Nanobody substitutions against a bacterial pyrophosphatase

Target, pyrophosphatase from Bailinhaonella thermotolerans (possibly one domain of it): MDVRTAQKLVMENKHAKGFNVTDVPLEVCLLQGEIAEFFTAWRTSEGDAAEELADVALYVLGLAGILNIDLAEQMEQKISKNAARVYERGANGVMYKTTPEQTSAEH
Parent at the outset, a nanobody: QVQLVESGGGLVQAGGSLRLSCAASGSIIRIRVMGWYRQAPGKQRELVAAIQRGGQTYYADSVKGRFTISRDNAKNTVYLQMNSLKPGDTAVYYCNLVGGPYEDEESYWGQGTQVTVSS

Here is the predicted structure of the unmutated complex.
């Protein structure tokens, strides 16, 4: 299942069940709480940390849907941008971020 | 099953204070967020303040520094202390509880309490 499909399914379920589809501050509060639930499950080895982490991801997808953000597109762009960042070694051996001169045409 | 009862609203002059209370009764399963919304005539309902299960709080920008949300777990009650009230704070204030797991989100609302701030 890809990210775009998952975002659509999340929003369809929210609409079908009357869950929150408009209130960004509330959804952020719920997401923050779910991150805490995941951390507690992982740290204590109680509950299902994998399931809690899935719920965190579903909240992020829901926020994207509420905000009309195509999260799949934004993730792809960011991953590509991060991978394309170039560092070079200075005279002292320290890595420095270079001025962005590269073009995506080199791909 | 869950009933929410708001109290503490009323008429107050600008610069005054009010304390809203929302008492929850009935079987409350795993409260995740407790909060206060408000709706003024001709405006959309907005979340004013919320408190999460772990104690973390949210405040709308328009009320930061003036309003304080708190809760008393022994009484299943959430409070909104509203200080330095302005005419723009005039609205019906609603208590809201959100609970349950992700797959079965439950939302409960009070009937609202009027707050009127005169200039």
């Amino acid at each position: 299942m890809d990210v775009r499909t998952a975002q659509k399914l999340v929003m369809e379920n929210k609409h079908a069940k009357g869950f929150n589809v408009t209130d960004v501050p509330l959804e952020v509060c719920l997401l923050q709480g779910e991150i805490a639930e995941f951390f507690t499950a992982w740290r204590t080895s109680e509950g299902d940390a994998a399931e809690e982490l899935a719920d965190v991801a579903l909240y992020v997808l829901g926020l994207a849907g509420i905000l009309n953000i195509d999260l799949a597109e934004q993730m792809e762009q960011k991953i590509s941008k991060n991978a394309a960042r170039v560092y070079e070694r200075g005279a002292n051996g320290v890595m420095y971020k270079t001025t962005p001169e590269q073009t995506s045409a080199e791909h | 099953q869950v009933q929410l009862v708001e109290s503490g609203g009323g008429l107050v002059q600008a610069g005054g204070s009010l304390r809203l209370s929302c008492a929850a009764s009935g079987s409350i399963i795993r409260i995740r967020v407790m909060g206060w919304y408000r709706q003024a005539p001709g405006k959309q309902r907005e979340l004013v303040a919320a408190i999460q299960r772990g104690g973390q709080t949210y405040y709308a920008d328009s009320v930061k520094g003036r309003f304080t949300i708190s809760r008393d777990n022994a009484k299943n009650t959430v409070y909104l202390q509203m200080n330095s009230l302005k005419p723009g704070d005039t609205a019906v204030y609603y208590c809201n509880l959100v609970g349950g797991p992700y797959e079965d989100e439950e939302s409960y609302w009070g009937q609202g309490t009027q707050v009127t701030v005169s200039s």

Both chains are numbered sequentially as shown, not by an antibody scheme. The structures here are models and the outcomes are computed from them, so every effect on binding is a prediction, not a measurement.

The site on the target is mostly helical. Leu26, Cys29, Leu30 and Tyr59 give it a largely nonpolar centre, with Pro25 to one side. Around them lie acidic residues, Glu27, Glu34, Glu37 and Asp55, and the basic Lys14 and Lys17. A loop contributes Phe19, Asn20 and Asp23.

In the starting nanobody, Arg32 and Val33 of CDR1 sit over the centre: Arg32 pairs with target Glu34 and also contacts Leu30 and Tyr59, while Val33 packs against Leu26, Cys29 and Leu30. From CDR2, Gln52 meets Cys29 and Gln32, Arg53 forms a salt bridge with Glu37, and Tyr58 covers Pro25. From CDR3, Val98 lies on Leu26 and Leu30, Tyr102 reaches Asp55, Leu58 and Tyr59, and Glu105 contacts Phe19 and Asn20. Framework Tyr37 and Leu47 add contacts to Asp23 and Pro25.

Each mutant below is compared with the parent, the best design so far.

1. The first mutant carries Y58I in CDR2 and E105Y in CDR3. In the parent, Tyr58 packs against target Pro25; Glu105 packs on Phe19 and its side chain hydrogen-bonds to the backbone of Asn20, though it also lies near the like-charged Glu27. The affinity predicted for Y58I with E105Y trails the parent's by a wide margin, and the parent stays. The model gives no reliable placement for either new side chain, so the contacts cannot say which substitution does the harm.

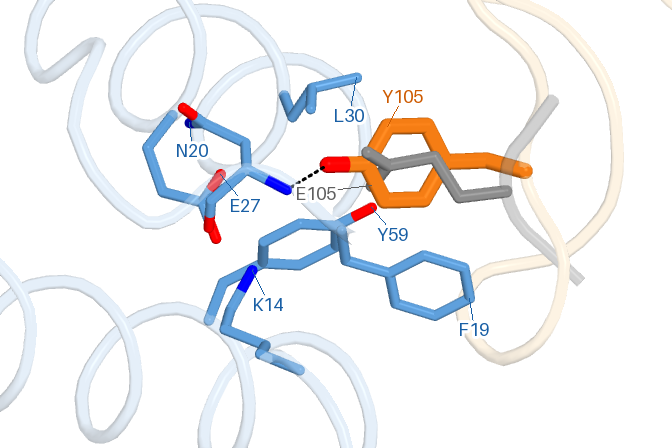
E105Y with target residues Phe19, Asn20 and Glu27 among those drawn; the old side chain is gray, the new one orange and the target blue. Here and below, any dashes link polar atoms that lie close in one sampled model; a bond that most other predictions lack is treated as absent in the text.

2. Next come R32H in CDR1 and R53K in CDR2. Arg32 bridges to target Glu34 and touches Leu30 and Tyr59; Arg53 bridges to Glu37. If R32H and R53K are applied together, binding is predicted to go down sharply, so the parent is kept. The binding pose is not modelled with confidence. Histidine is mostly uncharged at neutral pH, which may weaken the pairing with Glu34; Lys53 keeps its charge, so its part is unclear.

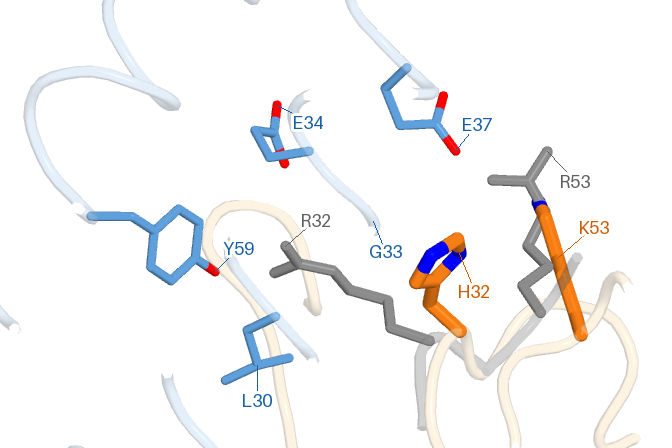
R32H and R53K laid onto the earlier design's pose, with target Glu34, Glu37 and Tyr59 among the residues drawn.

3. The same two positions change again, now to R32I and R53E, replacing the arginines that face target Glu34 and Glu37. In this model, the pair appears to leave the binder much worse at binding the target, and the parent is retained. No dependable new contacts emerge. The likely problem is charge: isoleucine cannot pair with Glu34, and a glutamate at 53 would meet the like charge of Glu37.

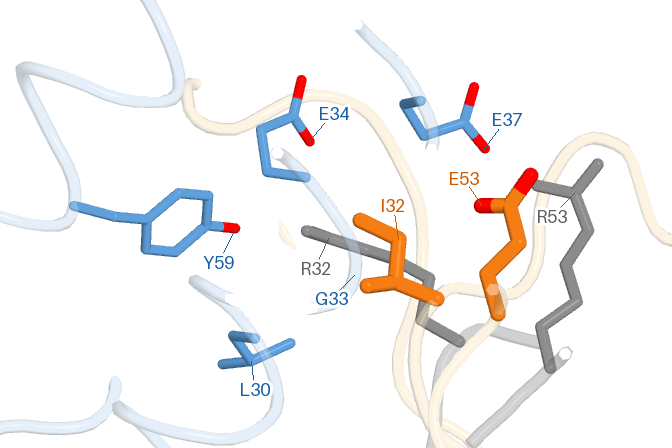
R32I and R53E, with target Leu30, Glu34, Glu37 and Tyr59 among the residues drawn.

4. This mutant combines R32T and R53L, again at the two arginines that bridge to target Glu34 and Glu37. Seemingly, its predicted affinity for the target is far lower than the parent's, and neither substitution is carried forward. The modelled pose is again too uncertain to read contacts from. Both replacements are uncharged, so the loss of two salt bridges to an acidic surface is a reasonable inference.

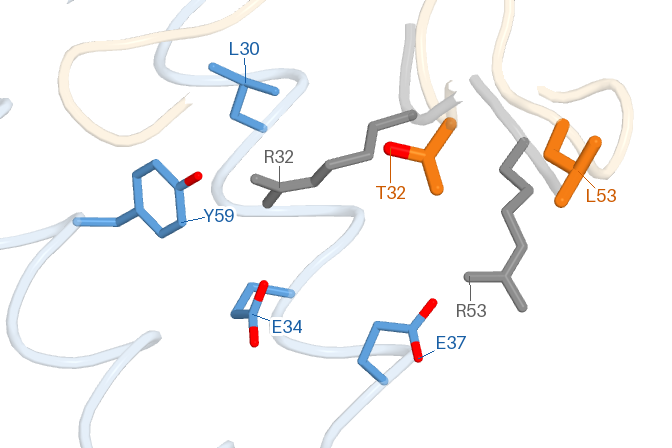
R32T and R53L laid onto the earlier design's pose, with target Leu30, Glu34, Glu37 and Tyr59.

5. Here Q52M in CDR2 is paired with Y102I in CDR3. Gln52 packs on target Cys29 and hydrogen-bonds to Gln32; Tyr102 spreads over Asp55, Leu58 and Tyr59. The affinity predicted for Q52M with Y102I exceeds the parent's, and the double mutant becomes the new parent. Met52 packs on both Cys29 and Gln32, Ile102 keeps only Tyr59, and Gln56 gains contact with Gln32, while Val33 loses Leu26. Methionine's nonpolar side chain may suit Cys29, but the contacts do not show which substitution brings the gain.

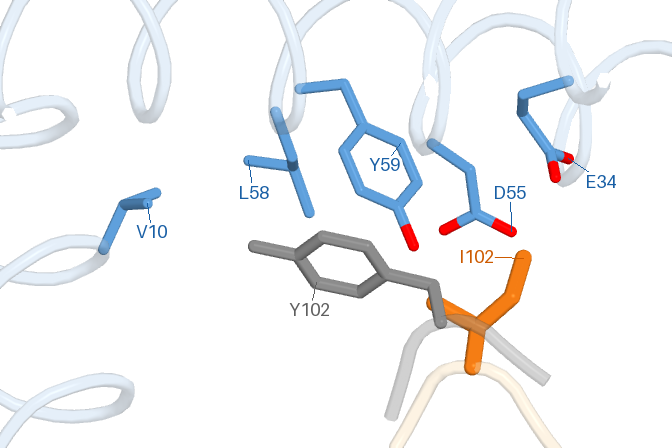
Y102I, with target Asp55, Leu58 and Tyr59 among the residues drawn.

6. Two CDR1 substitutions follow, R30M and V33S. In the current parent, Arg30 forms a salt bridge with target Glu37, and Val33 packs on Cys29 and Leu30. If R30M and V33S are applied, binding is predicted to fall steeply, so the parent stands. Neither new residue is placed with confidence. Methionine cannot replace the charge, and serine is smaller and more polar than valine; either could contribute.

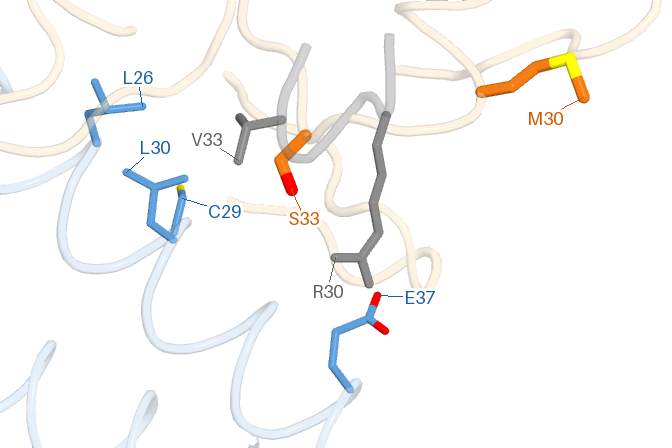
V33S and R30M laid onto the earlier design's pose, with target Leu26, Cys29, Leu30 and Glu37.

7. R32S in CDR1 now joins Y58D in CDR2. Arg32 packs on target Leu30 and hydrogen-bonds to Tyr59; Tyr58 packs on Pro25 and Cys29. In this model, the two together appear to leave the binder worse at binding the target, and the parent is kept. Ser32 only grazes Leu30 and Gly33, and Asp58 has just a slight contact with Cys29. New contacts from Val33 to Leu26, Pro101 to Asp55 and Ile102 to Lys14 do not compensate. Both replacements are smaller than the originals, which probably explains the thinner contacts.

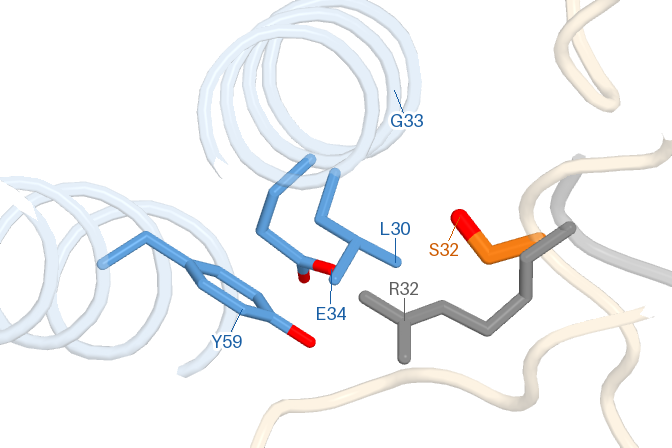
R32S, with target Leu30, Gly33, Glu34 and Tyr59.

8. The next mutant has Y58W in CDR2 and D104W in CDR3. Tyr58 covers target Pro25 and Cys29, while Asp104 makes only a marginal contact with Phe19. Seemingly, the predicted affinity of this double mutant is lower than the parent's, and the parent remains. Trp58 still covers Pro25 and Cys29, and Trp104 is as marginal at Phe19 as the aspartate was. The listed contacts therefore do not explain the drop.

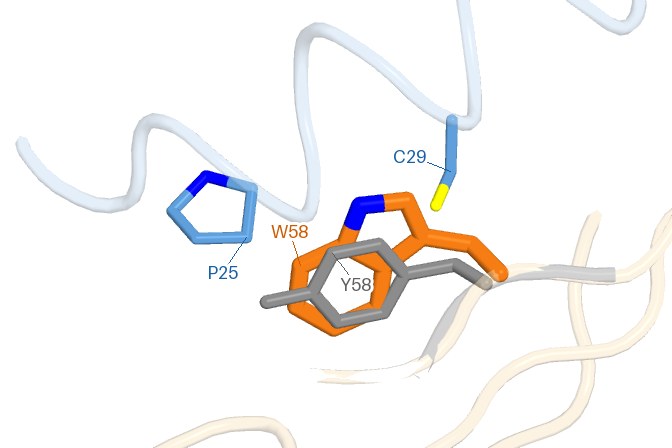
Y58W, with target Pro25 and Cys29.

9. CDR1 changes again with R30E and V33N. Arg30 pairs with target Glu37, and Val33 lies against Cys29 and Leu30. The affinity predicted for R30E with V33N trails the parent's by a large margin, so neither is adopted. The model offers no trustworthy pose. Glutamate at 30 would put like charge opposite Glu37, and asparagine is a polar substitute on a nonpolar patch; the two effects cannot be separated.

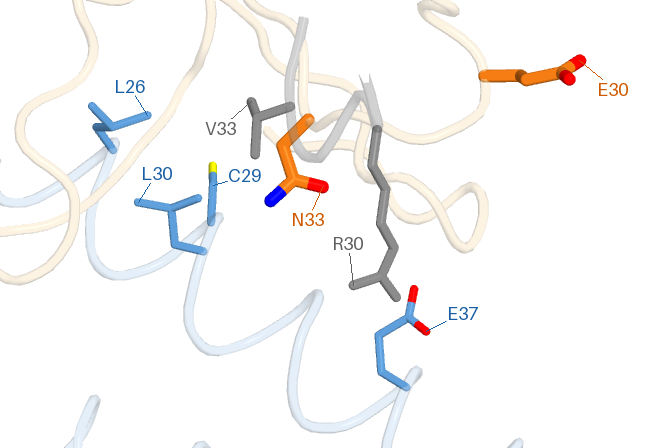
V33N and R30E laid onto the earlier design's pose, with target Leu26, Cys29, Leu30 and Glu37.

10. This mutant brings R32K in CDR1 and P101S in CDR3. Arg32 touches target Leu30 and hydrogen-bonds to Tyr59; Pro101 has no lasting contact. If R32K and P101S are applied, binding is predicted to go up, and both enter the parent. Lys32 forms a salt bridge with Glu34, Ser101 lightly touches Tyr59, and the backbone of Ile102 now hydrogen-bonds to Tyr59, although Gln56 loses Gln32. Lysine's positive charge suits Glu34, but the serine's share is unresolved.

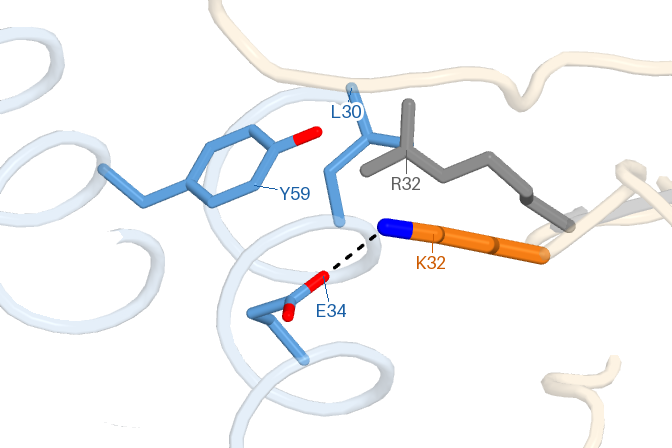
R32K, with target Leu30, Glu34 and Tyr59.

11. Two CDR2 substitutions come next, G54D and Y58N. Gly54 has no steady contact with the target, and Tyr58 packs on Pro25 and Cys29. In this model, the pair appears to leave the binder better at binding the target, and both are carried forward. Asp54 packs on Ala36; Asn58 gives up Pro25 but keeps Cys29 and hydrogen-bonds to Gln32. Gln56 also hydrogen-bonds to Gln32, and Val33 regains Leu26. A polar, uncharged Asn58 plausibly suits Gln32, though G54D may share the credit.

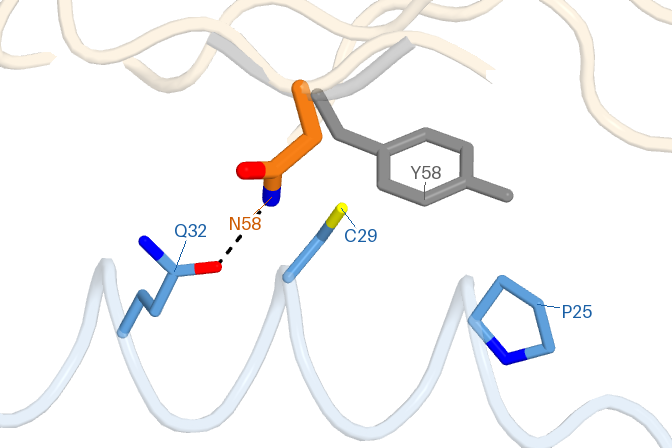
Y58N, with target Pro25, Cys29 and Gln32.

12. Q56P in CDR2 is now combined with I102E in CDR3. Gln56 hydrogen-bonds to target Gln32; Ile102 packs on Lys14, Leu58 and Tyr59, with a backbone hydrogen bond to Tyr59. Seemingly, the double mutant's predicted affinity is far below the parent's, and the parent stays. Pro56 shifts to Ala36, and Glu102 keeps Tyr59 but sits near the like charge of Asp55. Arg53 also loses its bridge to Glu37. Repulsion at Asp55 is a likely contributor.

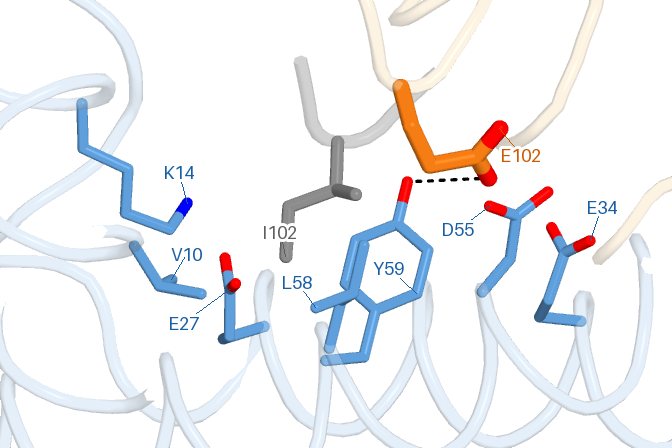
I102E, with target Lys14, Asp55, Leu58 and Tyr59 among the residues drawn.

13. R53P in CDR2 accompanies I102D in CDR3. Arg53 bridges to target Glu37, and Ile102 packs on Lys14, Leu58 and Tyr59. The affinity predicted for this pair trails the parent's, so the parent is kept. Neither Pro53 nor Asp102 holds a steady contact. Arg30 takes up a bridge to Glu37 and Glu103 one to Lys17, but Lys32 loses Glu34. Proline has no charge to offer Glu37, and aspartate is a poor match for the nonpolar contacts Ile102 makes.

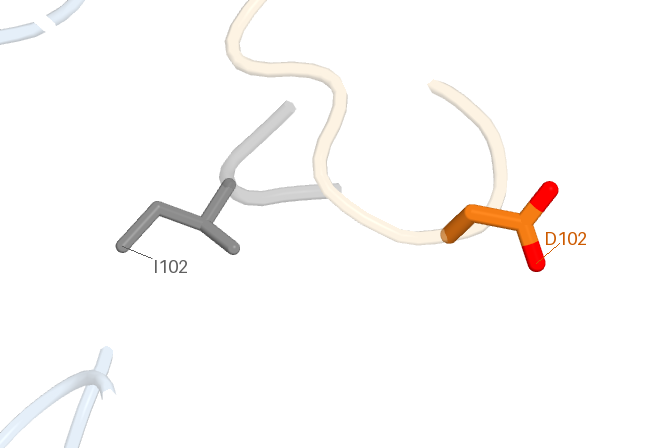
I102D, with the old binder laid onto the new pose; no target residue is close enough to be drawn.

14. Here K32G in CDR1 is paired with I102V in CDR3. Lys32 bridges to target Glu34; Ile102 contacts Lys14, Leu58 and Tyr59. If K32G and I102V are applied, binding is predicted to go down, and the parent is retained. Gly32 has no side chain to reach Glu34. Val102 keeps Leu58 and Tyr59, including the backbone hydrogen bond, but not Lys14. The missing charge at 32 is a plausible cause, though valine may also cost something.

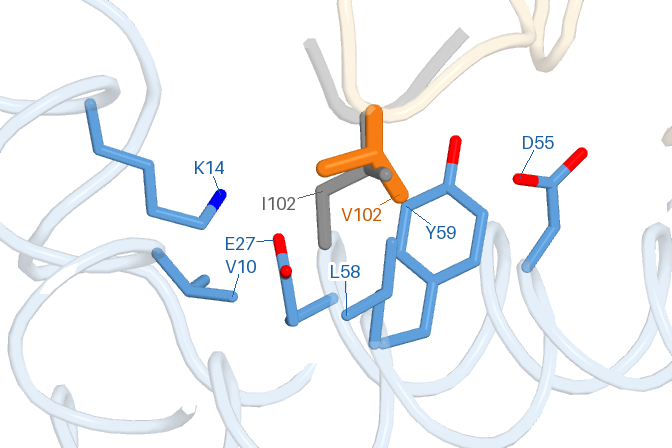
I102V, with target Lys14, Leu58 and Tyr59 among the residues drawn.

15. Two acidic CDR3 residues change in E103D and E105L. The backbone of Glu103 hydrogen-bonds to target Asn13 and Lys17, while Glu105 packs on Phe19 and hydrogen-bonds to the backbone of Asn20. In this model, the pair appears to leave the binder worse at binding the target, and neither is kept. Asp103 retains only the Lys17 bond. Leu105 still packs on Phe19, but its nonpolar side chain cannot hydrogen-bond to Asn20, which may account for part of the loss.

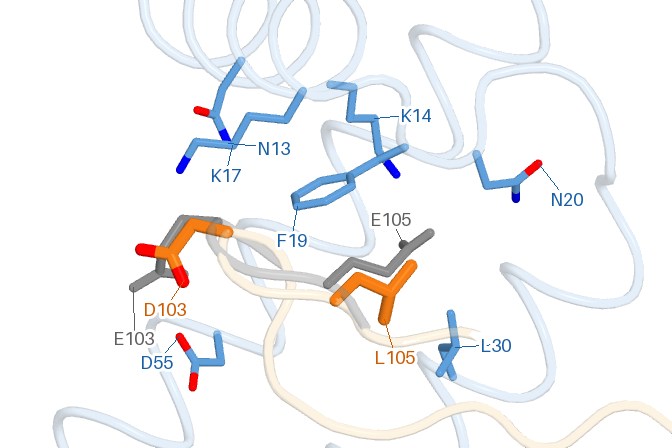
E105L and E103D, with target Asn13, Lys17, Phe19 and Asn20 among the residues drawn.

16. M52L in CDR2 comes with I102S in CDR3. Met52 packs on target Cys29 and Gln32; Ile102 packs on Lys14, Leu58 and Tyr59. Seemingly, this mutant's predicted affinity is lower than the parent's, which stays in place. Leu52 keeps both of methionine's contacts, whereas Ser102 exchanges its nonpolar packing for a hydrogen bond to Asp55. Serine's small, polar side chain is the likelier weakness, but the pair does not isolate it.

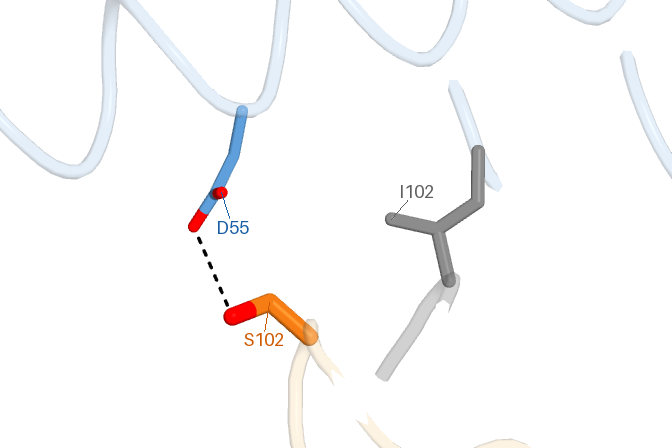
I102S, with the old binder laid onto the new pose and target Asp55 drawn.

17. R53N in CDR2 is joined by S101V in CDR3. Arg53 bridges to target Glu37, and Ser101 has only a light contact with Tyr59. The affinity predicted for R53N with S101V trails the parent's, and the parent is unchanged. Asn53 hydrogen-bonds to Glu37 and packs on Gly33; Val101 lightly touches Asp55 and Tyr59. Lys32 also bridges to Glu37. Asparagine lacks arginine's charge, so a weaker pairing at Glu37 is a reasonable inference.

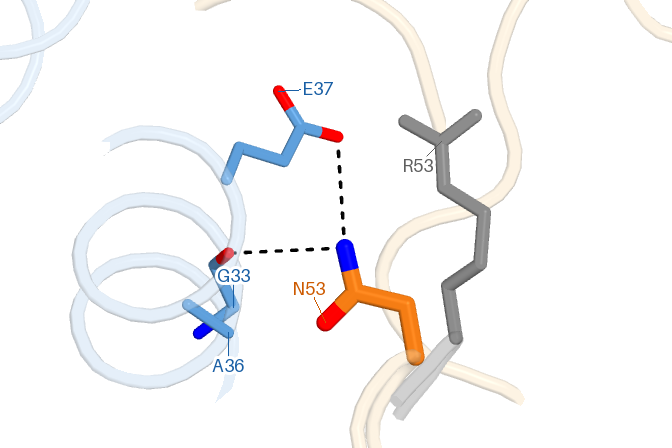
R53N, with target Gly33, Ala36 and Glu37.

The overall best is the parent that emerges from mutant 11, carrying R32K, Q52M, G54D, Y58N, P101S and Y102I. Its predicted affinity is far higher than that of the starting nanobody, and its interface is modelled with confidence.

Final nanobody: QVQLVESGGGLVQAGGSLRLSCAASGSIIRIKVMGWYRQAPGKQRELVAAIMRDGQTNYADSVKGRFTISRDNAKNTVYLQMNSLKPGDTAVYYCNLVGGSIEDEESYWGQGTQVTVSS

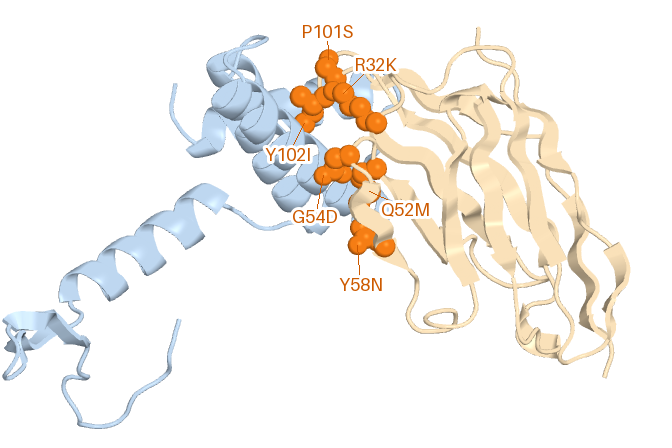
The whole final complex, with the target pale blue, the binder pale orange and the side chains that differ from the start as orange spheres.

For this target, the predictions favor a binder that sets positive charge against the acidic helix and nonpolar side chains over the centre. Position 32 wants a basic residue: lysine, facing Glu34, is in the best design, and every uncharged or mostly uncharged replacement appears in a losing pair. Position 53 favors arginine opposite Glu37; even lysine loses there, though alongside R32H. Arg30 and Val33 are best left alone, with the caveat that they are only ever changed together.

Position 52 suits methionine over Cys29 and Gln32, and position 58 suits asparagine, which can also engage Gln32. Asp54 belongs to the same favorable pair as Asn58, so its own value is uncertain. Position 102 favors isoleucine against Lys14, Leu58 and Tyr59; acidic residues and serine look unfavorable, and valine is doubtful. Glu105 is worth keeping for Phe19 and Asn20, since both replacements fall in losing pairs. Above all, the predictions advise against removing positive charge near Glu34 and Glu37, or adding negative charge near Asp55.